# Mutating a nanobody against the ARAP2 PH domain

The target is the PH domain of human Arf-GAP with Rho-GAP domain, ANK repeat and PH domain-containing protein 2 (ARAP2).

Target sequence: TPEKCGYLELRGYKAKIFTVLSGNSVWLCKNEQDFKSGLGITIIPMNVANVKQVDRTVKQSFEIITPYRSFSFTAETEKEKQDWIEAVQQSIA

Starting nanobody, numbered sequentially along the chain: EVQLVESGGGVVQPGGSLRLSCAASGFTFSDSVMYWYRQAAGIERELIAAISDEGMRAYVDSVKGRFTISRDNSENTMYLQMNSLRAEDTGLYYCARSDSLILSLENRPSEMDSWGQGTLVTVSS

Backbone model:
Amino acid sequence: TPEKCGYLELRGYKAKIFTVLSGNSVWLCKNEQDFKSGLGITIIPMNVANVKQVDRTVKQSFEIITPYRSFSFTAETEKEKQDWIEAVQQSIA
Amino acid sequence: EVQLVESGGGVVQPGGSLRLSCAASGFTFSDSVMYWYRQAAGIERELIAAISDEGMRAYVDSVKGRFTISRDNSENTMYLQMNSLRAEDTGLYYCARSDSLILSLENRPSEMDSWGQGTLVTVSS
Repeated sequence: TPEKCGYLELRGYKAKIFTVLSGNSVWLCKNEQDFKSGLGITIIPMNVANVKQVDRTVKQSFEIITPYRSFSFTAETEKEKQDWIEAVQQSIA
Repeated sequence: EVQLVESGGGVVQPGGSLRLSCAASGFTFSDSVMYWYRQAAGIERELIAAISDEGMRAYVDSVKGRFTISRDNSENTMYLQMNSLRAEDTGLYYCARSDSLILSLENRPSEMDSWGQGTLVTVSS
């Protein structure tokens, strides 16, 4: 059972992305069925990541930052944003 | 010295199948994210499939359901099983690796550290 999962808007994608935080990684998948089948778009290992609250000009947004690139997510609510940030921060430890 | 060597290309009829191999050396294969790209004449290399060190697989829409990427860490080899081949699948197929541990279908060719020489796949009747 993943620590947290749900659909988030991801910069560069028109459809929401099924995002899963499980163990040491964040998985980005087209949908939940793909995740269950071991299919994805992106895996972000938490040992190379950090999380950052984004500039106030982009509401409900947070970033997962790696040495190679950044991933910008938008949640539907401020609470969902904060819940994701906390979950990712705990996994980064 | 990182080396990637593709094999298994050939000429097949539409609807046919081929299995490509990418033999790897010079790095810790089991810790790597590996990619297949292809290049048709007059077109930039395009990413078609990727496999993470943990075995997650990713495919672009044009090959999903027809191609299967896999890896055998004990043999330091990645594979691409290509079924239901179409004329538009014709091209030079490359394996590639990146020192990034992040798997992404949006990775550009310039983000790859190492490339193989390519193996030619021709689908024609």

All structures and binding outcomes here are computational predictions, and none has been measured.

## CDR2 and CDR3 along the target surface

The first mutant combines R57L in CDR2 with S100V in CDR3 and is computed to be unfavorable. In the starting design, R57 hydrogen-bonds to the backbone of target S37, G38 and G40, while S100 rests against target Y68. Both polar side chains become hydrophobic, but the mutant has no reliable pose to show which matters. The starting design remains the baseline.

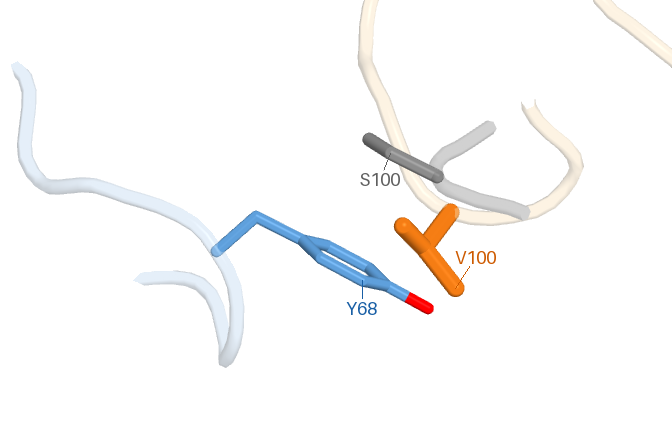
S100V beside target Y68, with the mutant overlaid on the earlier pose, the old side chain in gray, the new one in orange and the target in blue. Here and below, any dashes link polar atoms that lie close in one sampled model; the text goes by what most predictions agree on, which may be fewer bonds.

L101G, in CDR3, is expected to enhance affinity greatly and becomes the baseline. The leucine only grazes target I43, P45 and V48. With glycine there, neighboring binder I102 packs against target V48, although binder S104 loses its hydrogen bond to target R69. Removing the side chain may let the loop settle closer to this hydrophobic patch.

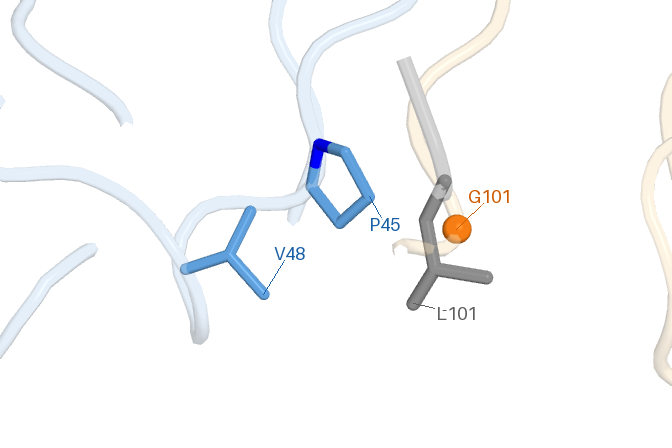
L101G near target P45 and V48.

Together, M56Y, Y59W, S100Y and E111Y are computed to be strongly unfavorable. In the baseline, M56 lies against target W27, L39, G40 and I43, and E111 forms a salt bridge with target R69. The mutant cannot be placed with confidence. Aromatic crowding and the lost charge are both plausible causes.

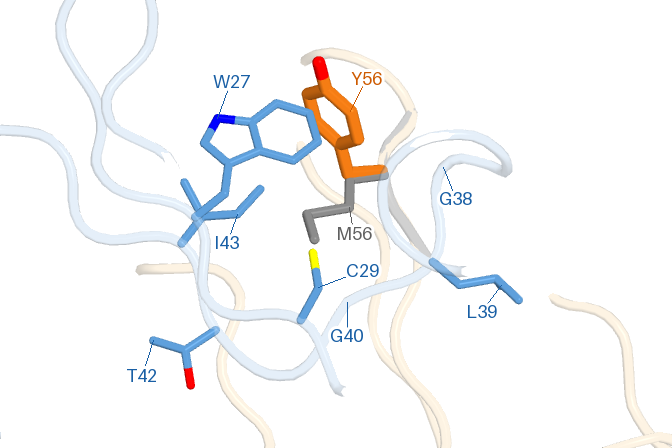
M56Y overlaid on the earlier pose, among target W27, L39, G40 and I43.

A large reduction in affinity is expected from R57K, A58V, L103D and N107Y. Baseline L103 pairs its backbone with target I43 and packs against it, while N107 hydrogen-bonds to target R69. Aspartate would put a charge beside a hydrophobic residue, but without a dependable pose the blame cannot be assigned.

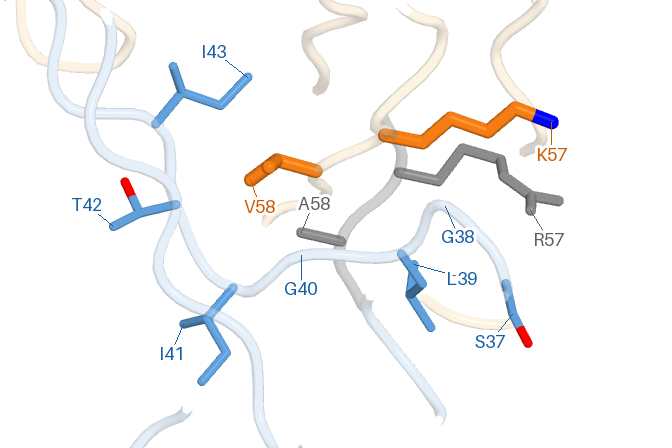
R57K and A58V alongside target residues S37 to I43.

The mutant carrying S52V, M56I, G101E and S104H is also computed to be highly unfavorable, and its placement is uncertain. Binder S52, G101 and S104 make only glancing contacts in the baseline, yet light contact need not mean spare room. The larger residues may crowd the target strand, or branching at position 56 may disturb packing on target W27.

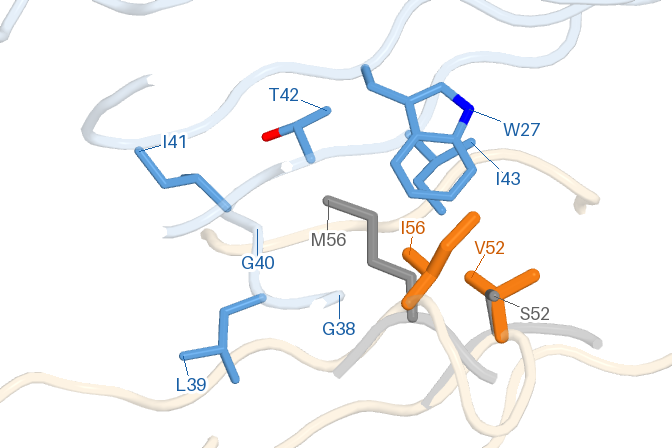
M56I and S52V superimposed on the earlier pose, near target W27 and G38 to I43.

A58L, Y59V, S100D and L103R are expected to reduce affinity sharply. They shorten the side chain that covers target L39, enlarge one beside target G40, and bring charges next to target Y68 and I43. No trustworthy complex emerges, so any of these could contribute.

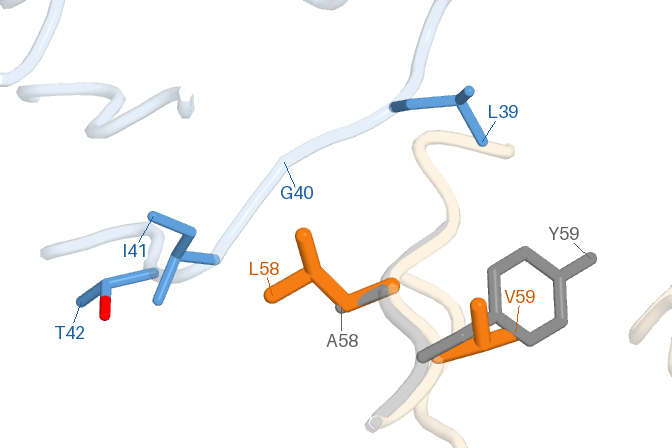
A58L and Y59V overlaid on the earlier pose, beside target L39 to T42.

## Around target W27 and the I41–I43 strand

Pairing E54K with S104T is computed to be favorable, and both mutations join the baseline. K54 packs against target W27, which the glutamate only brushes. T104 hydrogen-bonds to target T42 and packs against it, as suits a residue with both a hydroxyl and a methyl group. Either gain may outweigh the packing lost on target L39 and I41.

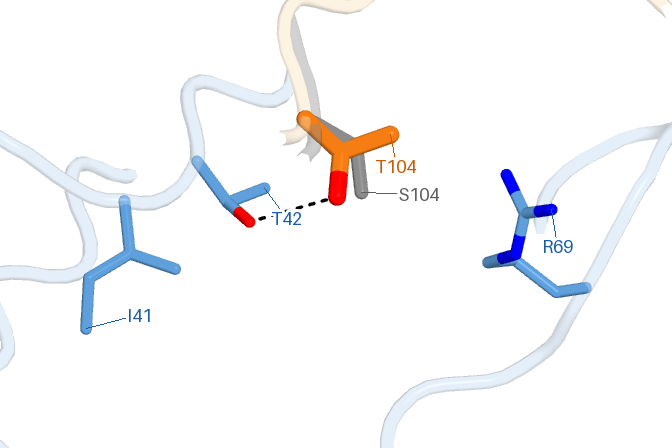
S104T with target I41, T42 and R69.

A58G with L103M is expected to enhance affinity further and is carried forward. The mutated positions explain little: G58 still skims target G40, and M103 keeps the backbone hydrogen bond to target I43. Elsewhere, binder L105 and E106 gain packing on target I41 and Y13, respectively, while E111 loses it on target Y68. The benefit may come from a subtle reseating of CDR3.

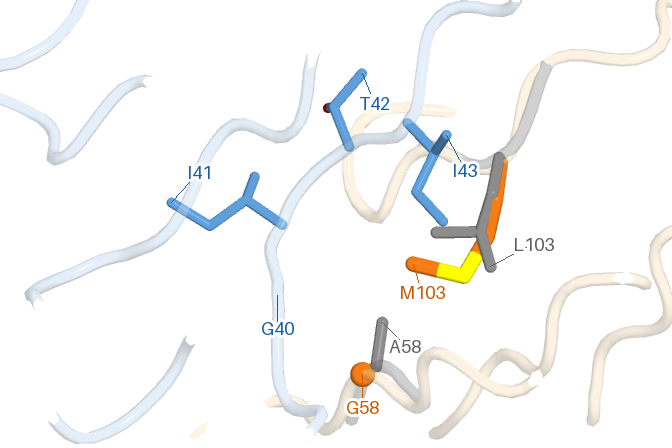
L103M and A58G along target G40 to I43.

On its own, R57S is computed to be strongly unfavorable, leaving no convincing pose. Serine could in principle keep the backbone pairing with target G38 and G40. It is probably too short, however, to reproduce arginine's hydrogen bond to the backbone of target S37 or its packing on target L39.

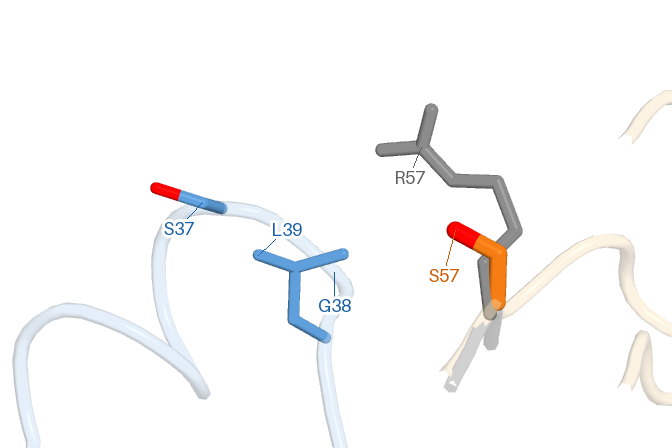
R57S laid onto the earlier pose, next to target S37, G38 and L39.

Combining S52W, M56I, S100M and M103T is expected to reduce affinity greatly. Baseline residues 52, 56 and 103 all border target I43, where a tryptophan and two β-branched residues may fit poorly. The predicted complex is too uncertain to confirm this.

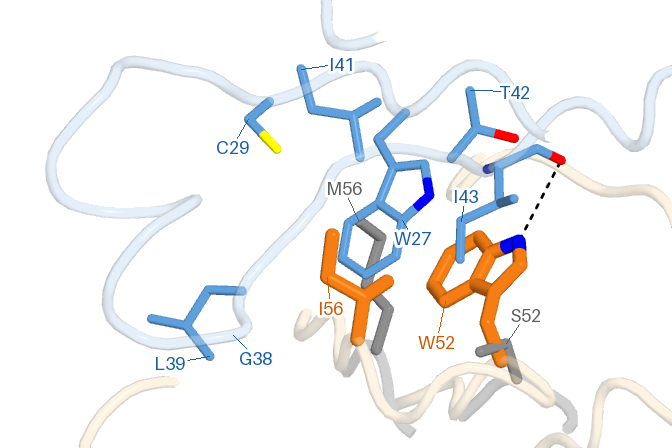
M56I and S52W near target W27, L39, T42 and I43.

The set M56F, S98D, L105I and E111D is computed to be favorable and becomes the baseline. F56 keeps the packing on target W27 and I43, good partners for an aromatic ring, and trades target L39 and G40 for G38. I105 preserves the backbone bond and packing with target I41, while D98 makes no lasting contact.

The shorter D111 gives up the salt bridge to target R69, and binder N107 loses its hydrogen bond there too. Among other shifts, binder M103 gains packing on target I43, and binder T104 and E106 make new contacts with target Y68. No single mutation can be credited.

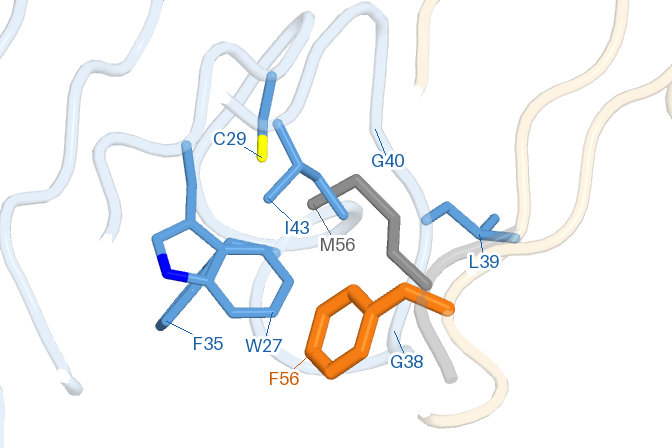
M56F among target W27, C29, F35, G38 and I43.

## CDR3 from target P45 to Y68 and R69

D111I is expected to leave affinity essentially unchanged, so the baseline keeps D111. The aspartate hardly reaches target Y68, and isoleucine has no persistent contact. With so little interaction, the position appears indifferent to this loss of charge.

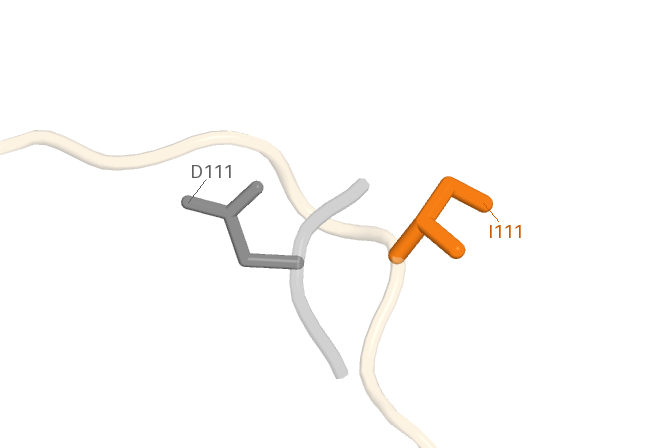
D111I with the old binder laid onto the new pose and no target residue close enough to draw.

M103G together with R108Q is computed to be very unfavorable. In the baseline, M103 leans on target I43 and R108 on target Y68. Glycine removes a packing side chain and may loosen the paired backbone, while glutamine has less reach than arginine. The mutant lacks a credible pose, and the two effects cannot be separated.

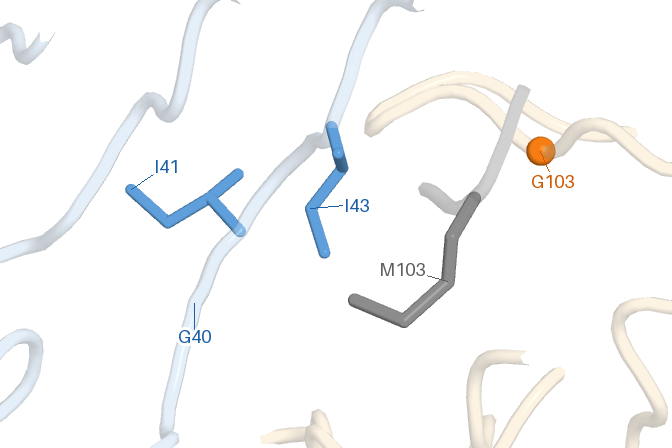
M103G overlaid on the earlier pose, by target G40, I41 and I43.

Reduced affinity is expected for G101K. Lysine merely brushes target P45, but contacts shift along the loop: binder T104 and E106 lose theirs with target Y68, while binder S100 regains Y68 and binder N107 and D111 regain target R69. As with the original leucine, a side chain here seems to hinder the loop's preferred fit.

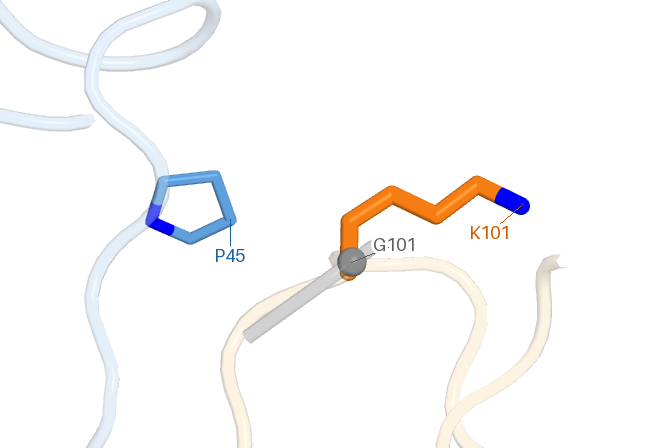
G101K next to target P45.

The mutant with D53P, T104D, I105L and S110E is computed to be unfavorable. D104 gains a salt bridge to target R69 and a hydrogen bond to target Y68, but lacks threonine's bond to the backbone of target I41. Binder E106 meanwhile loses its Y68 contacts and R69 salt bridge, suggesting that the two acids compete. L105 keeps isoleucine's contacts, and P53 and E110 make no steady ones.

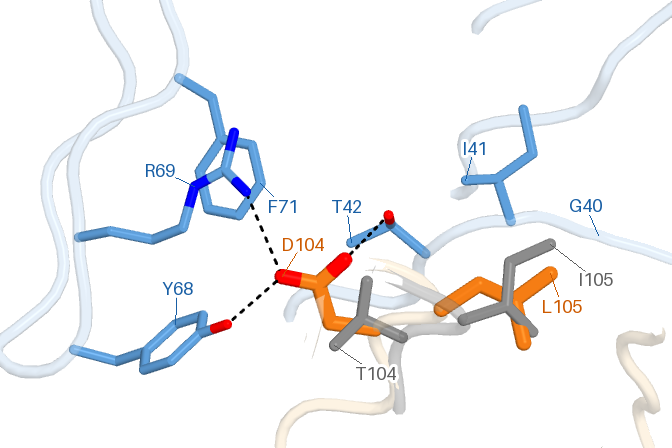
T104D and I105L with target I41, T42, Y68 and R69.

D99E plus T104D is likewise expected to reduce affinity. Binder residue 99 has no stable contact in either form. This time D104 and E106 both form salt bridges with target R69, so competition for that charge cannot be the whole explanation. The recurring losses, the bond from residue 104 to target I41 and the hold of E106 on target Y68, are likelier causes.

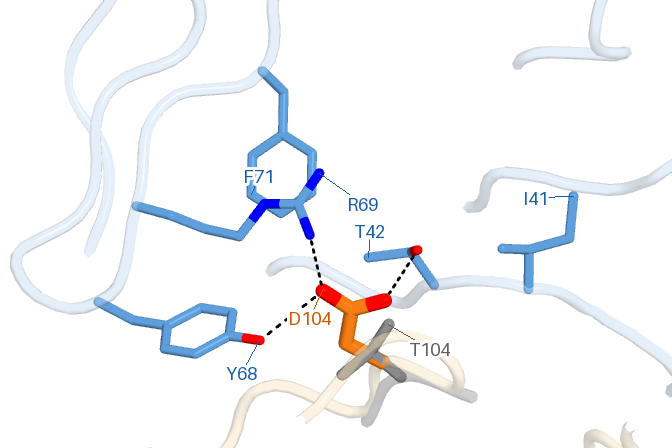
T104D among target I41, T42, Y68, R69 and F71.

Taken together, D53P, D99E, T104D and E106L are computed to be strongly unfavorable. L106 packs against target Y13 and I41 but cannot supply glutamate's hydrogen bonds or salt bridge, and D104 again misses the backbone of target I41. New contacts from binder I102 and N107 apparently do not compensate.

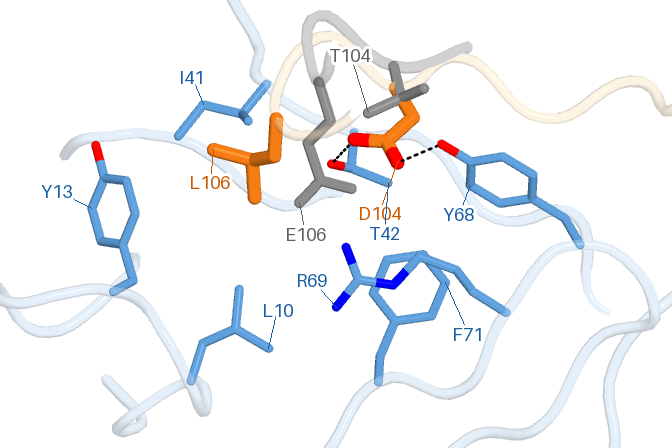
T104D and E106L near target Y13, I41, T42, Y68 and R69.

S110E alone is computed to be roughly neutral and is not kept. Neither residue engages the target steadily. Binder F56 picks up packing on target C29, L39 and G40, a reminder that extra contacts need not improve predicted affinity.

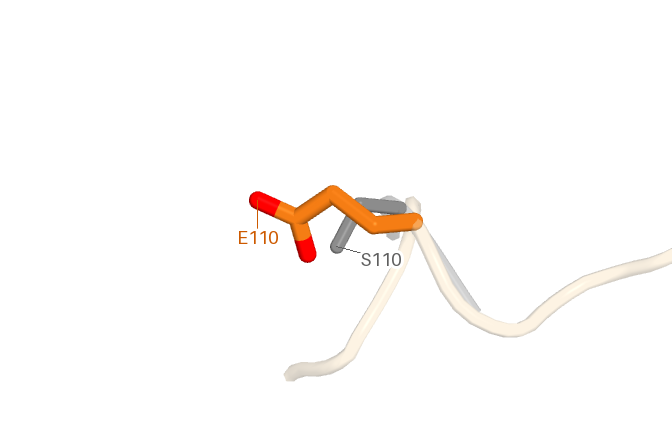
S110E, with no target residue near enough to be drawn.

E106V is expected to reduce affinity greatly. Glutamate hydrogen-bonds to target Y13 and Y68, packs against Y68 and pairs with the charge of R69, whereas valine only grazes Y13 and R69. Binder F56 again gains packing, without rescuing the result. This single mutation points to a need for glutamate's reach and charge.

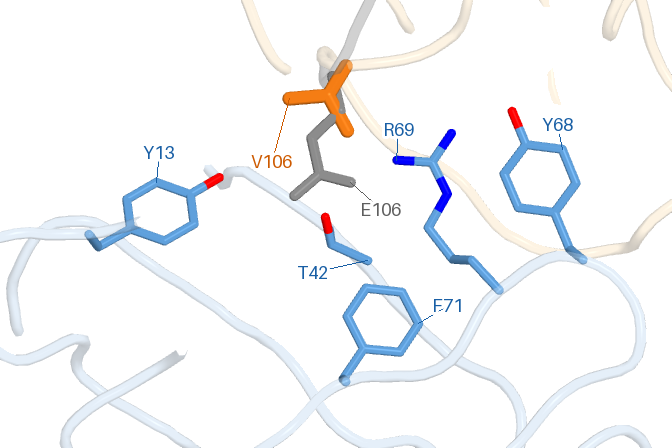
E106V facing target Y13, T42, Y68, R69 and F71.

## The interface as a whole

The best design carries E54K, M56F, A58G, S98D, L101G, L103M, S104T, L105I and E111D. Together they are expected to enhance affinity greatly over the start, and the interface is predicted with confidence.

Final sequence: EVQLVESGGGVVQPGGSLRLSCAASGFTFSDSVMYWYRQAAGIERELIAAISDKGFRGYVDSVKGRFTISRDNSENTMYLQMNSLRAEDTGLYYCARDDSGIMTIENRPSDMDSWGQGTLVTVSS

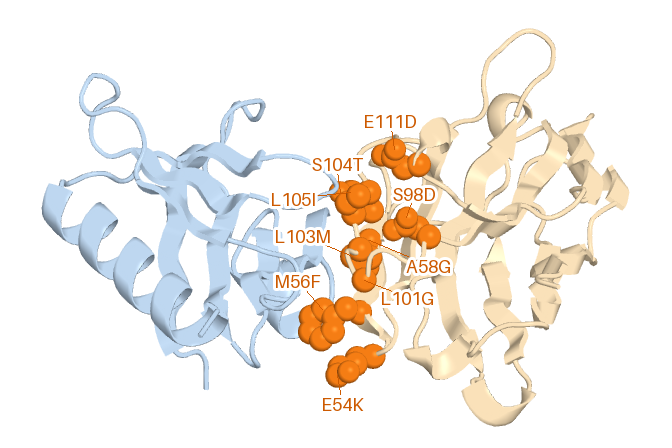
The final complex, with the target in pale blue, the binder in pale orange and side chains that differ from the start as orange spheres.

The predictions favor a CDR3 that pairs its backbone with target I41 and I43, using hydrophobic residues at binder positions 103 and 105 and threonine between them to bond with target T42. Glycine is preferred at 101, beside an I102 that packs on target V48 and T66. Glutamate at 106 suits the polar cluster of target Y13, Y68 and R69.

In CDR2, they favor R57 against the target's S37–G40 loop and phenylalanine or methionine at 56 against target W27 and I43. Binder Y59 also covers target L39, and framework K64 forms a salt bridge with target D34, though neither is tested alone.

The clearest changes to avoid are serine at 57, a long side chain at 101 and a hydrophobic residue at 106. Aspartate at 104 and charged residues, threonine or glycine at 103 also fare poorly, but only appear in combinations. Positions 110 and 111 tolerate the single mutations tried, with no predicted gain.